Engineer: The target is a nuclear transport factor 2 family protein from Actinomycetota: MSFDQATMWEALEKRLAETDNPRHRAMLEVGIEHAKAEADRSVERLMATLVEDPAYHFWVRGRDIGPKGADGVRAYYEQFVGSGGAVFESPKERVVVDDHNVVSEAEVSNYVPGKVAAARGYTVPDDSGHYLVRFRNIVFFVFGEDPTRAIGEDSVTSMDPDAWERVADADLPEAYTHYLAELG

The starting nanobody, numbered sequentially, is: DVQLQESGGGSVQAGGSLTLSCTASGLGISFLAVGWYRQAPGKERELIATISVDFLEKYKDSVQGRFIITRDNTGDNTKSTVTLQMNRLKPEDTAVYYCNTAGGLRGSDTWGQGTRVTVSS

Here is the predicted structure of the unmutated complex.
Amino acid sequence: MSFDQATMWEALEKRLAETDNPRHRAMLEVGIEHAKAEADRSVERLMATLVEDPAYHFWVRGRDIGPKGADGVRAYYEQFVGSGGAVFESPKERVVVDDHNVVSEAEVSNYVPGKVAAARGYTVPDDSGHYLVRFRNIVFFVFGEDPTRAIGEDSVTSMDPDAWERVADADLPEAYTHYLAELG
Amino acid sequence: DVQLQESGGGSVQAGGSLTLSCTASGLGISFLAVGWYRQAPGKERELIATISVDFLEKYKDSVQGRFIITRDNTGDNTKSTVTLQMNRLKPEDTAVYYCNTAGGLRGSDTWGQGTRVTVSS
């Protein structure tokens, strides 16, 4: 099975091709650019898809742990792209669009260094190793009046904190090992 | 750098309760797990409770069911307040208590002065 980052935006492109509503098309185009900016690990392009004062809401265990404000969201993305954990697949199984939301549902496959998982508070048997975690993720890319800039991202994630699978070096995707080499 | 400041220690009788507080600050602190450690005289510092970036709690067996760790982060991701509620205290809980980042089996190299807890029989 090949690793393919295009899974992060392919379903949105398909939906865009099927969408005539100009507002929905504009929102989908922003969602596609945002996903591509994530794959390119470009914080500036990510921030450019958002309003000046965005708010993210990540609902986990009854708490909202999403970053708030431009500084908070930027810090979140800078940590994300520099962490070693920014390589994942996200093939969307469902895409729903209304006047204010582009919603996607996917099982995400994320490759993460053991030291990163440990620093986040998860137990891995060998923190010098590399791990794959899979989780169900539902993401709302949320819009206000202006369909060309999102006001934020809301998500609900179902992750088993014990489901970290050690990946042998020979089985690591080239995109992941290249990304780690770029970090130094 | 992470800055850590513990408070809330004191003396109590066995069976009593104390609440410890930790203010942890630094760029990106909300992206790191935080834990409480303790060090009894003549013993190594030990991790007794952790709370992950997504609020998953873990406890050492010796405190499970008696201690409760909670966390509150600022929205700009620069400050975390982490609380340890200690109930049904035993003389064996007497130690200096520290908070620190809790990645893997170790905290960061930078430690605060800690807060002393004394439990008398």

Analyst: All structures and outcomes here are computed predictions, with no binding measured.

Engineer: Binder G28, in CDR1, has no steady target contact. What's the predicted outcome of G28V?

Analyst: A large reduction, so the starting sequence remains the working design. Valine makes a backbone hydrogen bond to target Q79, but the pose shifts and binder V53 loses its backbone bond with target R120. That rearrangement probably outweighs the gain.

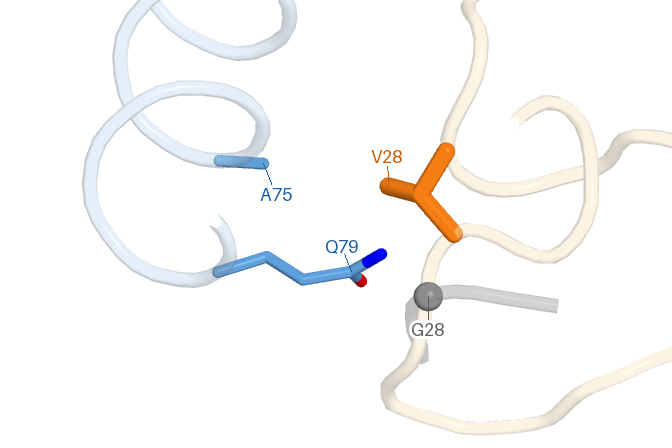
G28V is shown with target A75 and Q79, the old residue in gray, the new in orange and the target in blue. In every panel, a dashed line is a polar contact in that particular model; the discussion ignores those that don't recur across predictions.

Engineer: Binder A33, in CDR1, hydrogen-bonds backbone to backbone with target A119. Is A33G predicted to be beneficial?

Analyst: Yes, and it enters the working design. The bond persists, and binder S52 and V53 gain contact with target Y122. Removing the methyl may let the neighboring CDR2 settle closer.

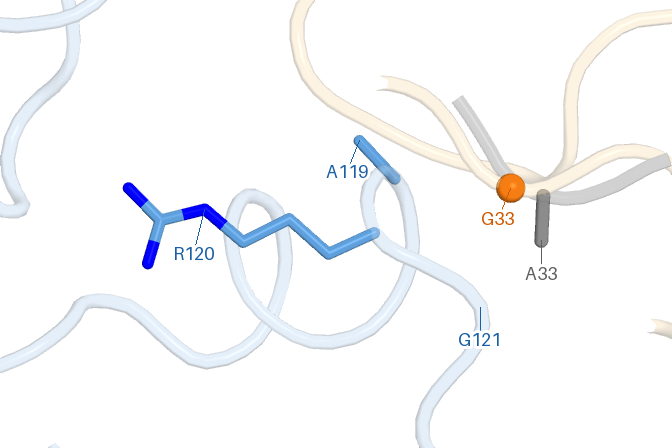
A33G is shown with target A119, R120 and G121.

Engineer: Binder V53, in CDR2, lies against target R120 and Y122. Predict which way V53N shifts affinity.

Analyst: Downward; affinity likely drops. The backbone bond to target R120 survives, but binder positions 53 and 54 stop packing against target Y122. Salt bridges gained elsewhere apparently cannot compensate.

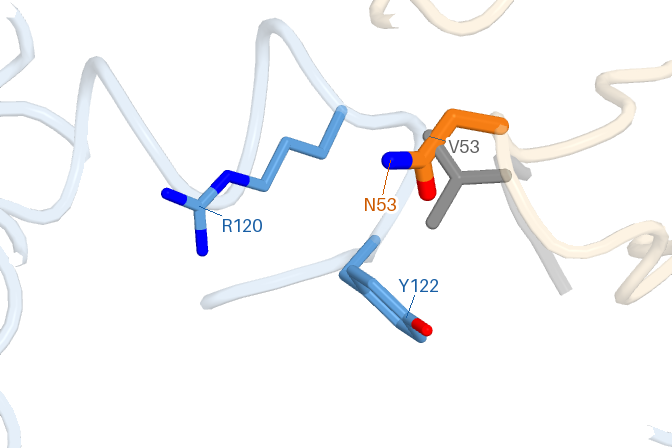
V53N is shown with target R120 and Y122.

Engineer: Binder G33 holds target A119 through its backbone. Is the G33V variant predicted to improve on the working design?

Analyst: No, a step backward. Valine touches target A119 and G121, but binder S52 and V53 lose target Y122. The side chain seems to act as a wedge, undoing what glycine allowed.

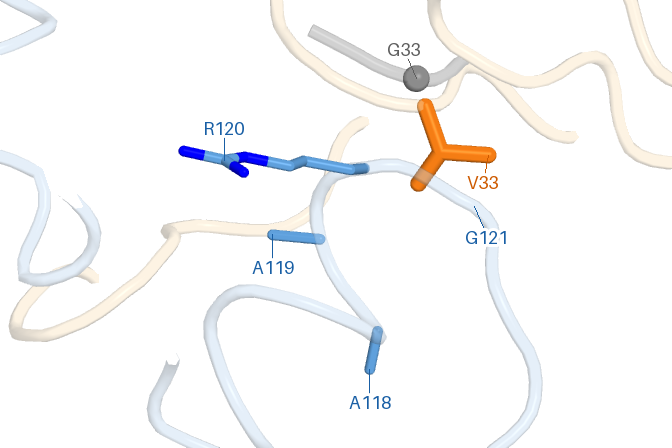
G33V is shown with target A118 through G121.

Engineer: Binder F55, in CDR2, rests against target R63 and I65. What's the modelled outcome of F55D?

Analyst: A reduction. Aspartate forms a salt bridge with target R63 but gives up I65. Charges are costly to pull out of water, so the bridge may be a poor trade for hydrophobic contact.

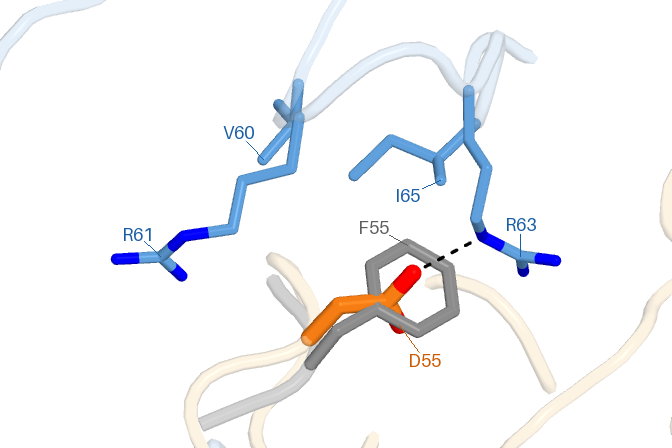
F55D is shown with target V60, R61, R63 and I65.

Engineer: Binder D54, in CDR2, touches target V60 and Y122, hydrogen-bonds to Y122 and has a backbone bond to R61. Is D54N expected to help?

Analyst: No, it is detrimental. Asparagine keeps target V60 and the Y122 hydrogen bond, but loses the R61 bond and the Y122 packing. The similarly sized amide may seat the loop less well.

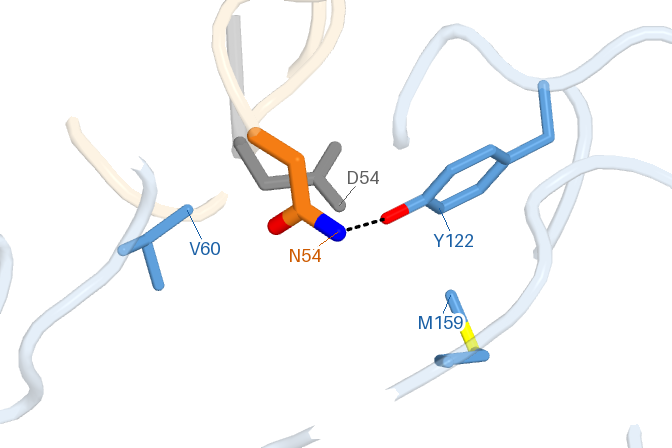
D54N is shown with target V60, Y122 and M159.

Engineer: Binder L27, in CDR1, leans on target D71 and A75. Which way should L27Q move affinity?

Analyst: Neither way; predicted affinity is about unchanged, and leucine stays. Glutamine only grazes those residues, suggesting that this contact contributes little.

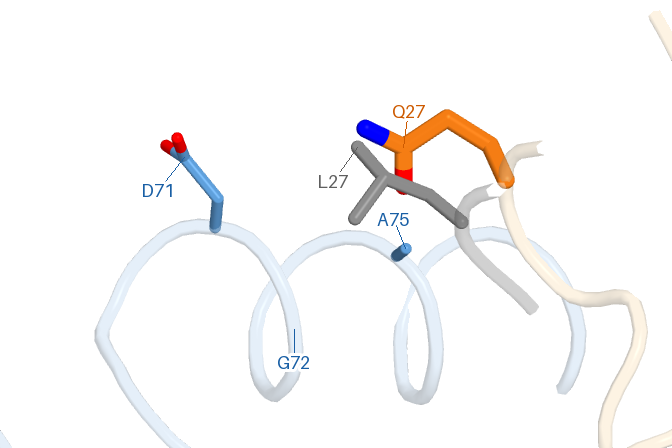
L27Q is shown with target D71, G72 and A75.

Engineer: Binder G28 now brushes target Q79. With G33 in place, is the G28V variant predicted to be an improvement?

Analyst: Yes, and it joins the working design. Valine nestles against target A75 and Q79, while binder R106 gains a salt bridge with target D127. The earlier G28V variant differs only at position 33, so glycine there apparently lets valine reach this helix without displacing the binder.

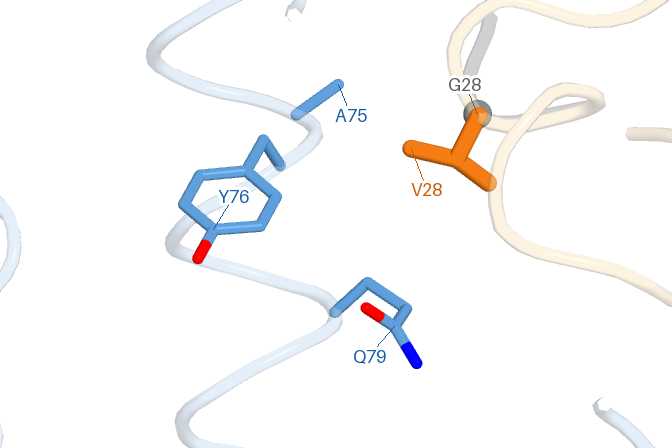
G28V is shown with target A75, Y76 and Q79.

Engineer: Binder D109, in CDR3, makes no lasting target contact. What's the predicted outcome of D109S?

Analyst: A large reduction. Serine makes none either. Binder S30 loses its hydrogen bond to target I65, while binder G103 gains one with target A118. These contacts don't explain so large a drop.

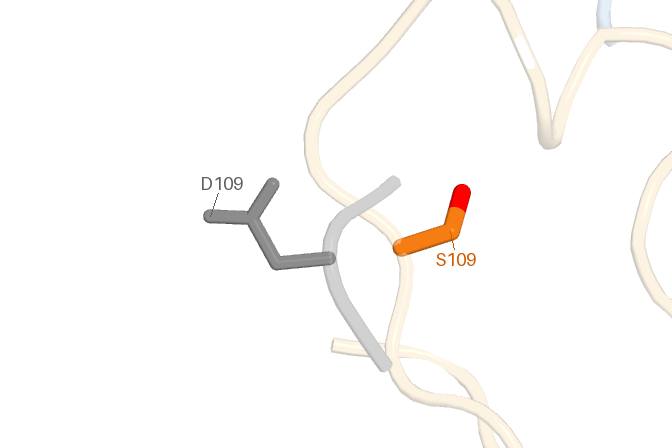
D109S is shown with the old binder overlaid on the new pose and no target residue near enough to draw.

Engineer: Binder V53 still contacts target R120 and Y122. With V28 present, is V53N expected to be beneficial?

Analyst: No, it is inconsequential here, so valine stays. Asparagine retains only the backbone bond to target R120. Binder L56 picks up target Y122, perhaps cushioning a loss that hurt before.

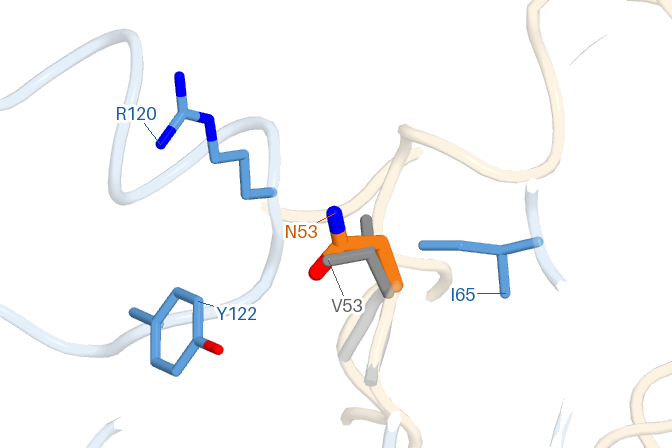
V53N is shown with target I65, R120 and Y122.

Engineer: Binder D54 engages target V60, R61 and Y122. Predict how D54G shifts affinity.

Analyst: It is likely unchanged, and aspartate stays. Glycine makes a backbone bond to target Y122, while binder F55 bonds to target R61 and binder L56 meets target Y122. Its flexibility may let neighbors compensate in a way asparagine doesn't.

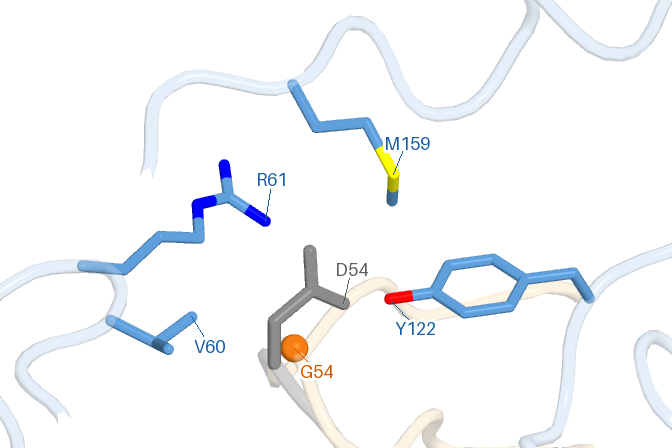
D54G is shown with target V60, R61, Y122 and M159.

Engineer: Binder V53 sits against target R120 and Y122. Is the V53F variant predicted to beat the working design?

Analyst: No, it is roughly equal and isn't kept. Phenylalanine preserves those contacts and reaches target I65, but binder R106 loses its bridge to target D127. The changes may cancel.

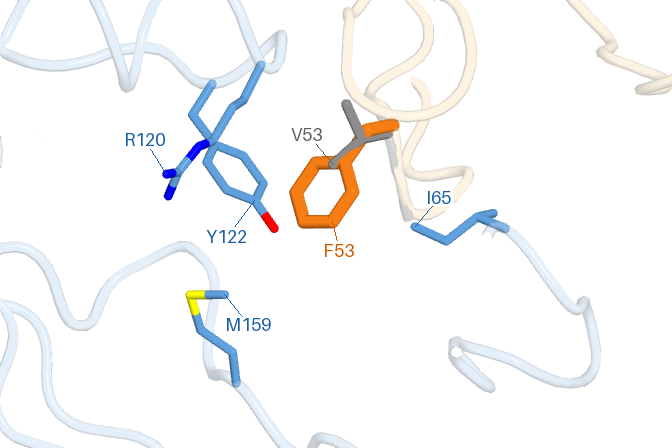
V53F is shown with target I65, R120, Y122 and M159.

Engineer: Binder L56, in CDR2, touches target P161. What's the computed outcome of L56P?

Analyst: A large reduction, and the binder can't be placed reliably enough to read contacts. Proline restricts the backbone and lacks an amide hydrogen, so it may distort the loop.

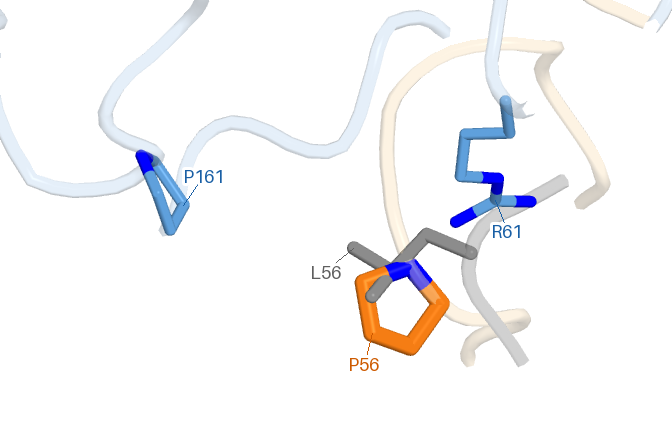
L56P is shown with target R61 and P161.

Engineer: Binder F31, in CDR1, sits among target F58, I65, P67 and Y76. Is F31L predicted to aid engagement?

Analyst: No, it is strongly detrimental. Leucine reaches only target Y76. Although hydrophobic, it probably lacks the ring's breadth for spanning this patch.

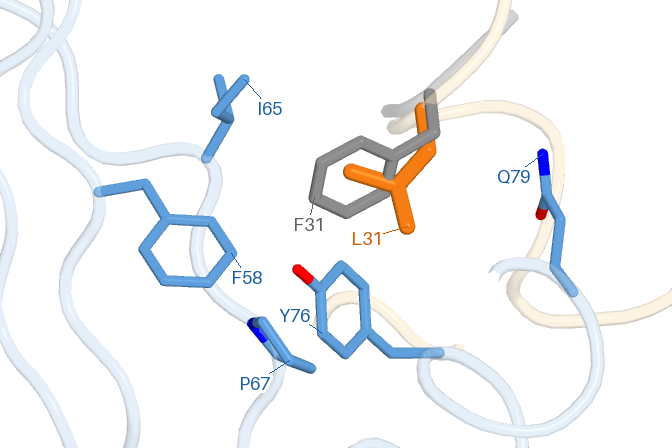
F31L is shown with target F58, I65, P67 and Y76.

Engineer: Binder G33 pairs with the backbone of target A119. Which way should G33S move affinity?

Analyst: Sharply downward, in the prediction. Serine touches target A119, but the backbone pairing goes, the pose shifts, and binder L27, V28 and S30 lose contacts. Even a small side chain seems to crowd this spot.

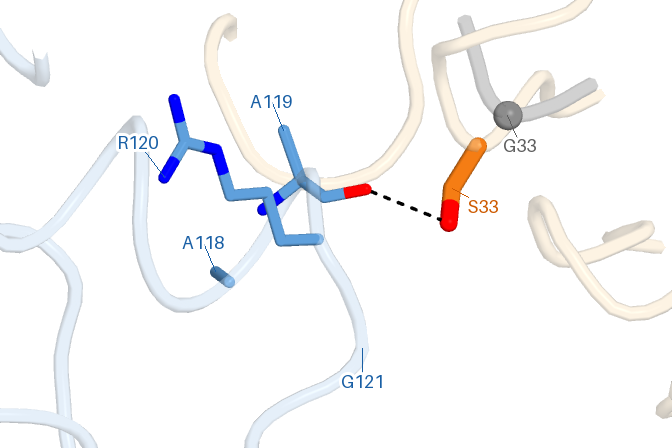
G33S is shown with target A118 through G121.

Engineer: G33T replaces that same binder glycine against target A119. Is this variant a predicted improvement?

Analyst: No, a large step backward. Threonine hydrogen-bonds to the backbone of target A119, yet the pose shifts and the same CDR1 contacts go. Lack of room is again the likely cause.

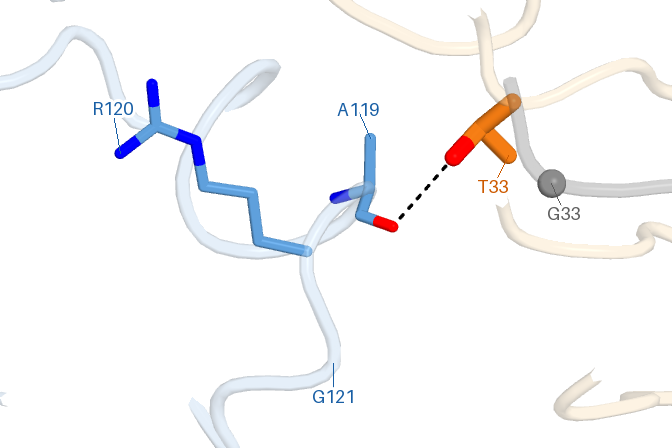
G33T is shown with target A119, R120 and G121.

Engineer: Binder A102, in CDR3, skims target A118, A119 and G121. What's the predicted outcome of A102Y?

Analyst: A large reduction. Tyrosine meets target G121, but binder L27 and V28 lose their hold on the target helix bearing A75 and Q79. The rigid ring may lever CDR1 away.

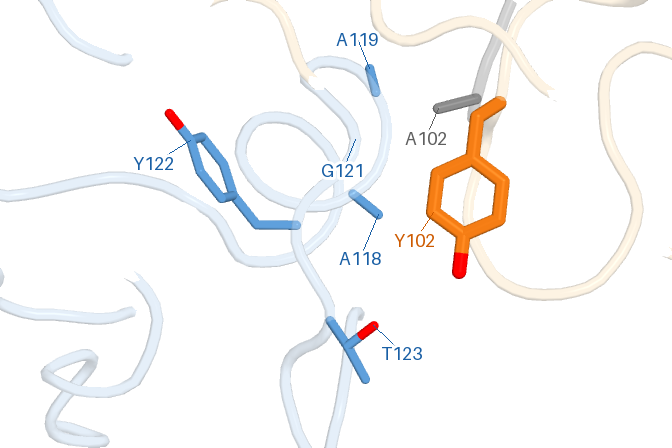
A102Y is shown with target A118, A119, G121, Y122 and T123.

Engineer: Starting from that same light contact at binder A102, is A102R expected to be beneficial?

Analyst: Yes, and it is kept. Arginine lies along target A118 and A119 and takes over the salt bridge to target D127 from binder R106. Binder L105 also gains target S83. Unlike tyrosine, a flexible chain can probably follow this surface and deliver a positive charge.

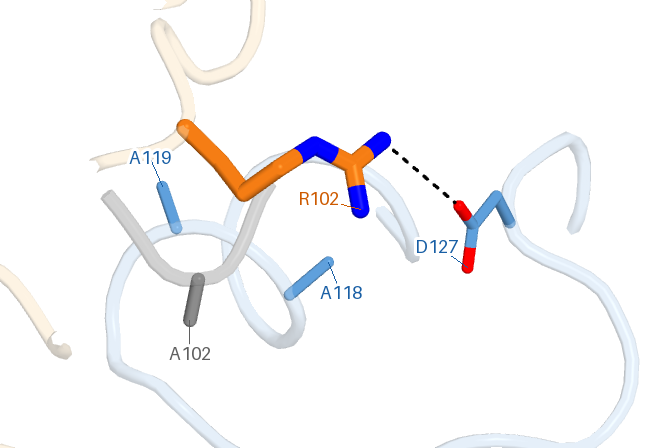
A102R is shown with target A118, A119 and D127, with the old binder overlaid on the new pose.

Engineer: Which design is best overall?

Analyst: The one carrying G28V, A33G and A102R, predicted to be far better than the start, with a confidently modelled interface: DVQLQESGGGSVQAGGSLTLSCTASGLVISFLGVGWYRQAPGKERELIATISVDFLEKYKDSVQGRFIITRDNTGDNTKSTVTLQMNRLKPEDTAVYYCNTRGGLRGSDTWGQGTRVTVSS

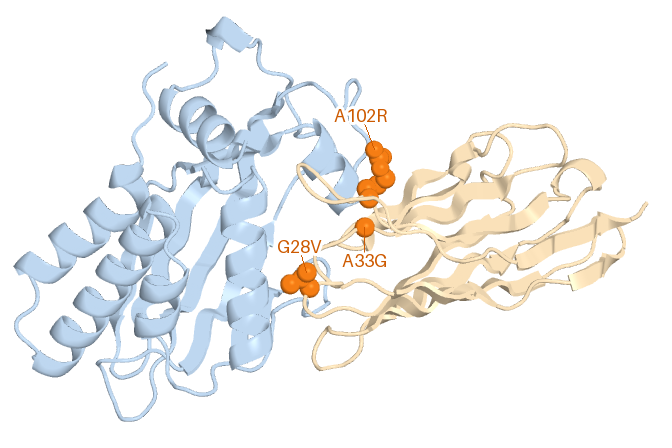
The final complex is shown with the target pale blue, the binder pale orange and the changed side chains as orange spheres.

Engineer: What does this target want from a binder?

Analyst: In CDR1, the predictions favor an aromatic ring at binder 31 for the hydrophobic patch, and glycine at 33 for backbone pairing with target A119. Given that glycine, valine at binder 28 suits target A75 and Q79.

In CDR2, they favor hydrophobic F55 against target R63 and I65. Binder 53 and 54 hold the target's R120 and Y122 region and tolerate some edits, apparently when other contacts compensate. In CDR3, they favor a long, flexible cation at 102, reaching target D127.

On the binder, they disfavor side chains at 33, leucine at 31, asparagine at 54, aspartate at 55, proline at 56 and tyrosine at 102. They also favor keeping D109 over serine, even without a steady target contact.